# Mutating a minibinder against a hemerythrin-like protein

The starting design was a helical minibinder of 73 residues, and its target was a hemerythrin-like domain-containing protein from Bacteroidota. Every structure and binding effect described here was predicted by computation, not measured.

Target sequence: MKTDAFKWKESYSVGLSSVDKQHEKFLYLINELGDCIADKSYKEKGQQLFFALLHFADEYLLKEKMMANHIDGLDYSYFRVKHNEFLGKLREFKDNYNHESSEELFIDLYNYLKKLYPEFLAHYTPSLIKILKENGIK

Starting binder: MITKEEVKKSDLGKLIELMEKFVKSAKNPKIKELAEEELEYLKRIKKDIDEKYLKPEDLDEMRENFIMLMEFD

The binder lay against a largely helical surface. At one end, its I45, D50, Y53 and L54 surrounded target F51. At the other, its L34, M68, L69 and F72 gathered around target M66. Between them, binder Y41, D58 and M62 touched target H55, and binder N65 hydrogen-bonded to target E59 and K63. Salt bridges joined binder D58 and E61 to target K25, binder E64 to target K21, and binder E37 to target K65.

## Trial 1: L34F/Y53S

In short, L34F/Y53S pushed predicted binding far below that of the starting design. Binder L34, in helix 3, had rested on target K65 and M66, while Y53, in helix 4, had covered target Q47, Q48 and F51. The variant could not be placed reliably. Phenylalanine may have crowded one patch, or serine left the other bare, but the two effects could not be separated.

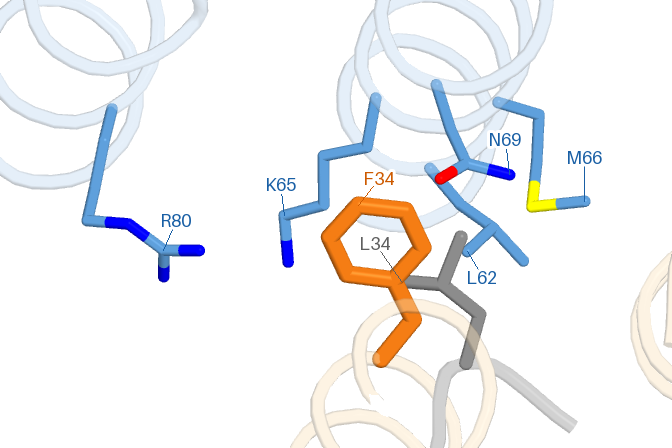
L34F near target L62, K65, M66 and N69, with the old side chain gray, the new one orange and target residues blue. Throughout, dashed lines are the polar contacts of just the one model drawn; the description keeps to bonds found in a majority of the models.

## Trial 2: E38R

Taken on its own, E38R appeared roughly neutral for predicted binding, and it was not kept. Binder E38, in helix 3, had touched target L62 and sat near the like-charged target E59. Arginine formed a salt bridge with E59, but the L62 contact disappeared, as did binder N65's hydrogen bond to the E59 backbone. The gain and losses may have cancelled.

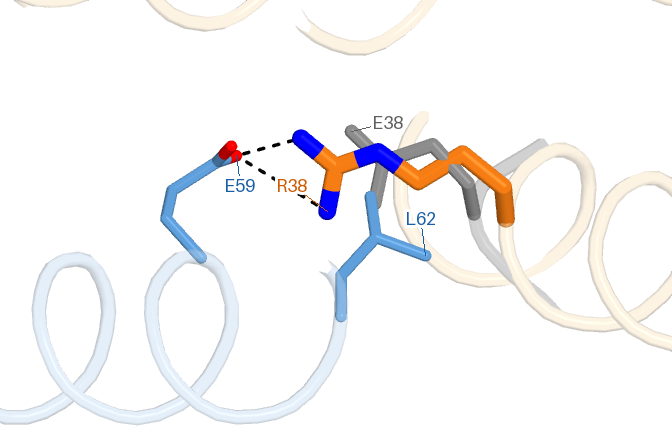
E38R beside target E59 and L62.

## Trial 3: F72L

With F72L on the binder, computed affinity fell steeply relative to the running best. The ring, at the end of helix 5, had lain against target M66, H70 and I137. Leucine is also hydrophobic but may have been too small to span that patch. No dependable bound structure emerged to test this.

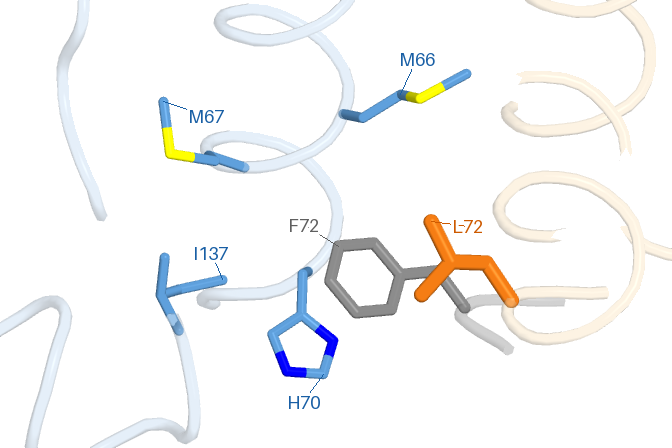
F72L among target M66, M67, H70 and I137.

## Trial 4: D50E

Once D50E was engineered in, the target was predicted to find the binder a tighter partner. This helix 4 residue leaned on target F51 both before and after, and binder L54 gained a contact with target H55. Glutamate carries the same charge with more reach, which perhaps eased the fit, though the contacts explained little. D50E became the running best.

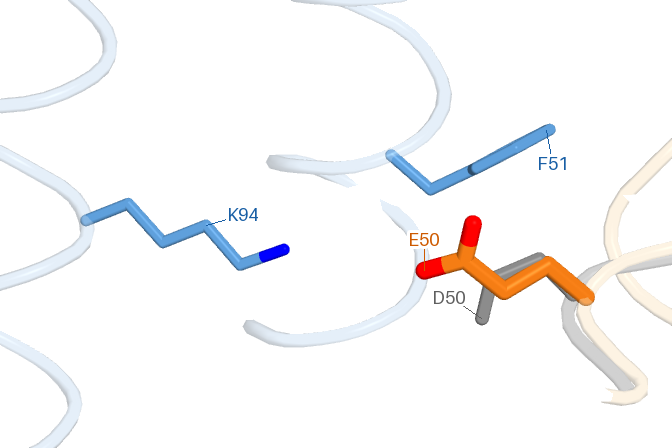
D50E with target F51 and K94.

## Trial 5: D58Q/E61L

D58Q/E61L was evaluated for its effect on binding, and the prediction was strongly unfavorable. Both helix 5 acids had formed salt bridges with target K25, and E61 had also hydrogen-bonded to target Q22. The variant's placement was uncertain. Removing both charges plausibly left the lysine without a partner, although this trial could not apportion the loss.

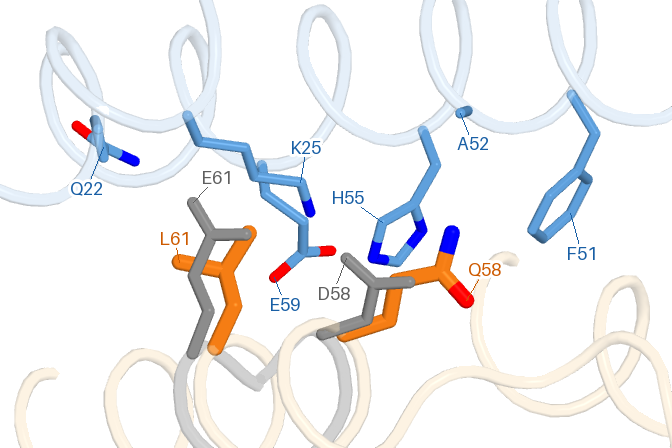
D58Q/E61L laid onto the earlier design's pose, near target Q22, K25, H55 and E59.

## Trial 6: F72L

Against the running best, which now carried D50E, F72L likely lost on predicted binding. Leucine still touched target M66 and H70 but no longer reached I137. Binder M68 also left target K63, and binder L54 left target H55. The penalty was milder than before, yet both results suggested that this patch suited the broader aromatic ring.

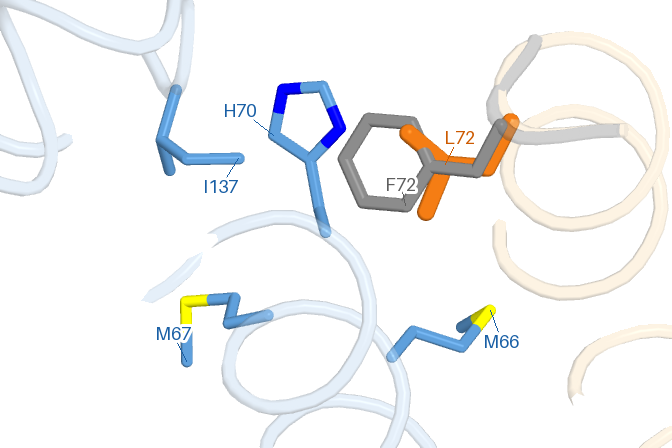
F72L facing target M66, M67, H70 and I137.

## Trial 7: D58Q

Basically, D58Q pushed modelled binding downward. Glutamine stayed against target H55 and gained a backbone hydrogen bond with it, but a neutral amide could not keep the aspartate's salt bridge to target K25. Binder E61 also lost its hydrogen bond to target Q22. New contacts around target Q48 and L62 apparently did not compensate.

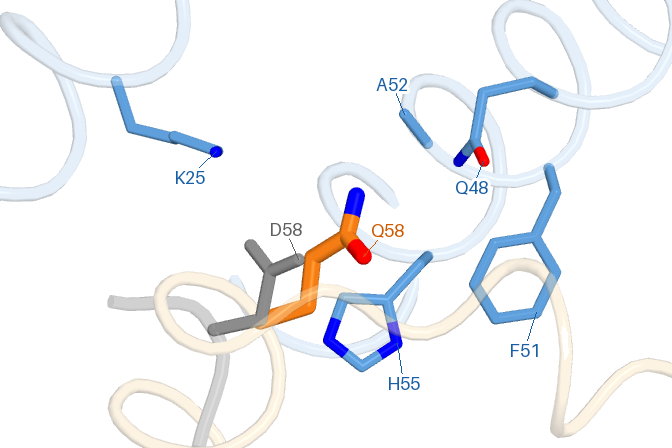
Binder D58Q near target K25, F51 and H55.

## Trial 8: L54F

By itself, L54F appeared to disfavor predicted binding heavily. This binder loop leucine had touched both target F51 and H55, whereas phenylalanine touched only F51. Binder E50 lost contact with F51 as binder I49 gained it. The larger ring may have disturbed a cluster that had little room to spare.

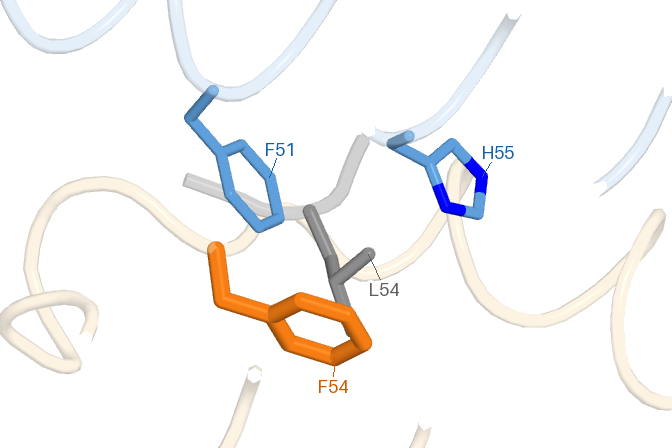
L54F beside target F51 and H55.

## Trial 9: E57D/M62I

With E57D/M62I on the binder, predicted affinity increased relative to the running best. In helix 5, E57 had made no lasting contact, but the shorter D57 formed a salt bridge with target K25. I62 kept the methionine's contact with target H55 and gave up the one with E59. Elsewhere, binder Y53 and K55 made new contacts with target Q48, while binder L54 left target H55.

Another acid at K25 may have helped, as may the more compact isoleucine, but neither was tested alone. Both joined D50E in the running best.

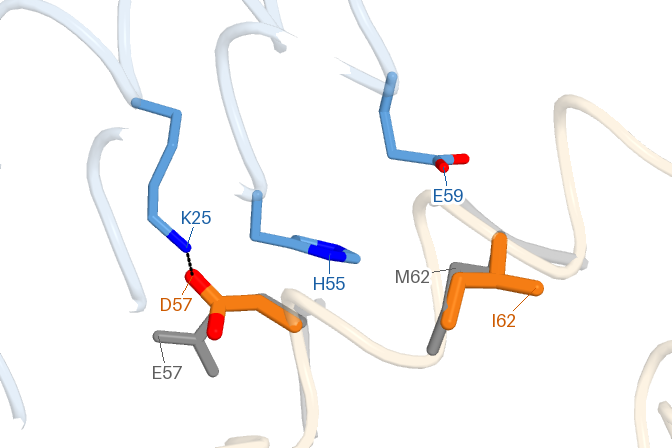
E57D and M62I with target K25, H55 and E59.

## Trial 10: Y41R

Building in Y41R was expected to give the target a looser partner. The helix 3 tyrosine had lain against target H55 and hydrogen-bonded to it. Arginine instead rested on the target's D58 and E59 without forming a salt bridge, and binder E50 came off target F51. Binder I45 and D48 picked up contacts with H55, but these seemingly could not replace the tyrosine's ring and hydroxyl.

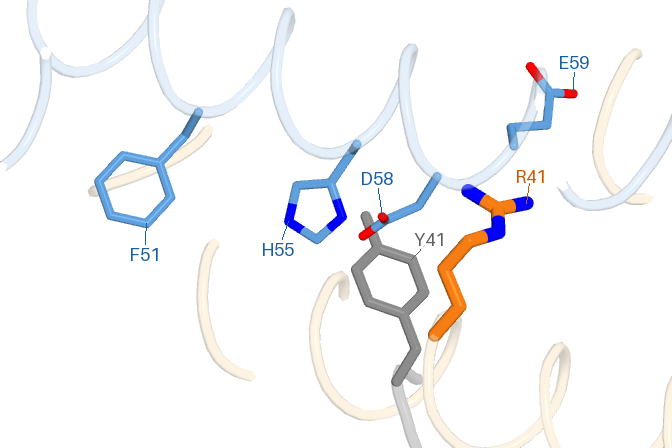
Y41R near target F51, H55, D58 and E59.

## Trial 11: Y41R/D58Q

When Y41R/D58Q was evaluated for binding, the computed call was very unfavorable. Arginine again traded target H55 for target D58 and E59, while binder Q58 kept no stable contact with either K25 or H55 of the target. A new salt bridge from binder R44 to target D58 did not rescue the design. The drop exceeded that for Y41R alone, suggesting that D58Q added its own cost.

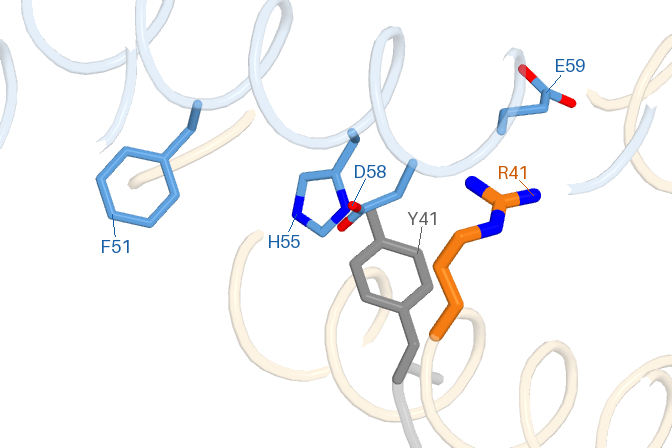
Y41R from the double mutant, with target F51, H55, D58 and E59.

## Trial 12: I45R

Against the running best, I45R was predicted to lose on binding by a wide margin. This helix 3 position still touched target F51, but binder E50 left that ring as binder D48 and I49 moved in. Binder Y53's backbone hydrogen bond to target Q48 was lost too. A long, charged side chain was probably a poor substitute for compact isoleucine in this nonpolar cluster.

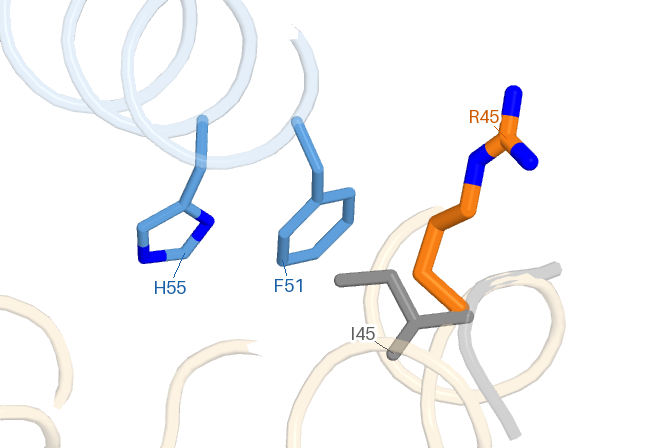
I45R beside target F51 and H55.

## Trial 13: E38R

Put simply, E38R pushed predicted binding downward this time. Arginine formed the salt bridge with target E59 and even kept the contact with target L62. However, binder D58 and E61 lost their hydrogen bonds with target H55, and E61 ended up near the like-charged E59. In both backgrounds, relieving a local repulsion seemed to cost hydrogen bonds elsewhere.

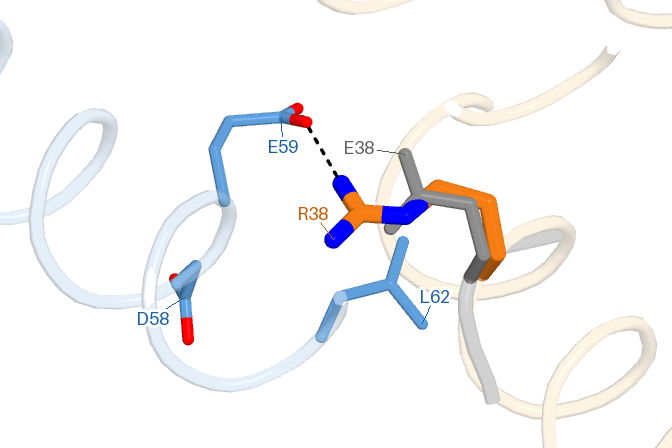
E38R with target D58, E59 and L62.

## Trial 14: D58Q

Taken alone on the current running best, D58Q appeared to disfavor computed binding strongly. Glutamine kept the backbone hydrogen bond with target H55 but lost the packing against it and the salt bridge to target K25. Binder Y53 also withdrew from target Q48. The neighboring binder D57 apparently could not stand in for the missing acid.

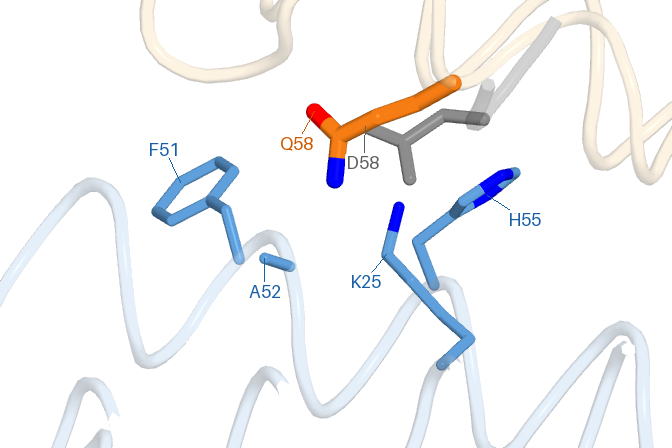
Binder D58Q among target K25, F51, A52 and H55.

## Trial 15: L12F/L54I

For the L12F/L54I variant, modelled affinity decreased relative to the running best. Binder position 12, in helix 2, had no stable target contact with either side chain. I54 still touched target F51, but binder E50 left that ring and binder K55 left target Q48. Isoleucine's different branching may have shifted the loop, or F12 may have altered the binder's own packing.

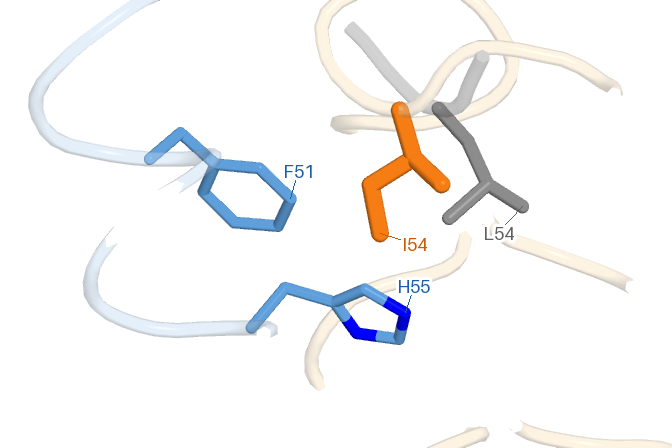
L54I beside target F51 and H55.

## Trial 16: L42Y/L54I

With L42Y/L54I engineered in, the target was predicted to find the binder a much looser partner. Binder position 42, in helix 3, had no lasting target contact before or after, while I54 touched target H55 as well as F51. Binder E50 again left F51, and binder Y53 lost its hydrogen bond with target Q48. The contacts did not explain so large a drop. Tyrosine may have strained the fold, but neither mutation was isolated.

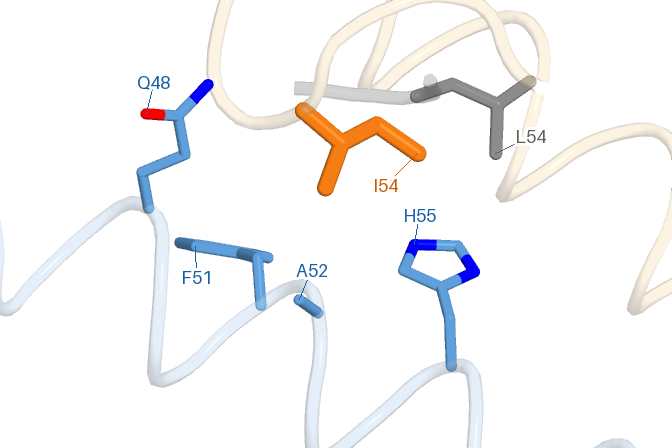
L54I with target Q48, F51, A52 and H55.

## The final design: D50E/E57D/M62I

The best design overall carried D50E/E57D/M62I and was predicted to bind far better than the start. In its confidently modelled interface, binder E50 also formed a salt bridge with target K94.

Final binder: MITKEEVKKSDLGKLIELMEKFVKSAKNPKIKELAEEELEYLKRIKKDIEEKYLKPDDLDEIRENFIMLMEFD

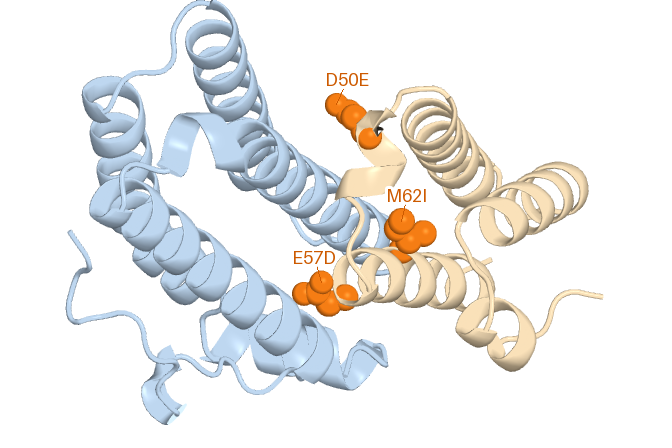
The whole final complex, with the target pale blue, the binder pale orange and the side chains that differ from the start as orange spheres.

## What this target wants from a binder

The predictions favored closely fitted packing at both ends of the interface. Target F51 was best served by binder I45, Y53 and L54, with glutamate at 50. Target M66 was covered by binder L34, M68, L69 and an aromatic F72 that also reached target I137.

Between these patches, they favored tyrosine at binder 41 against target H55, and aspartate at binder 58 to engage both H55 and target K25. Binder D57 and I62 were favored as a pair. Binder N65, E37 and E64 supplied further polar contacts, though they were never varied.

The predictions argued against neutralizing binder D58, shrinking F72 to leucine, enlarging L54 to phenylalanine, or placing arginine at 41 or 45. Larger aromatics at binder 12 or 42 also fared poorly when combined with L54I. Arginine at binder 38 gained a salt bridge without improving predicted binding, so a new contact is best judged together with what it displaces.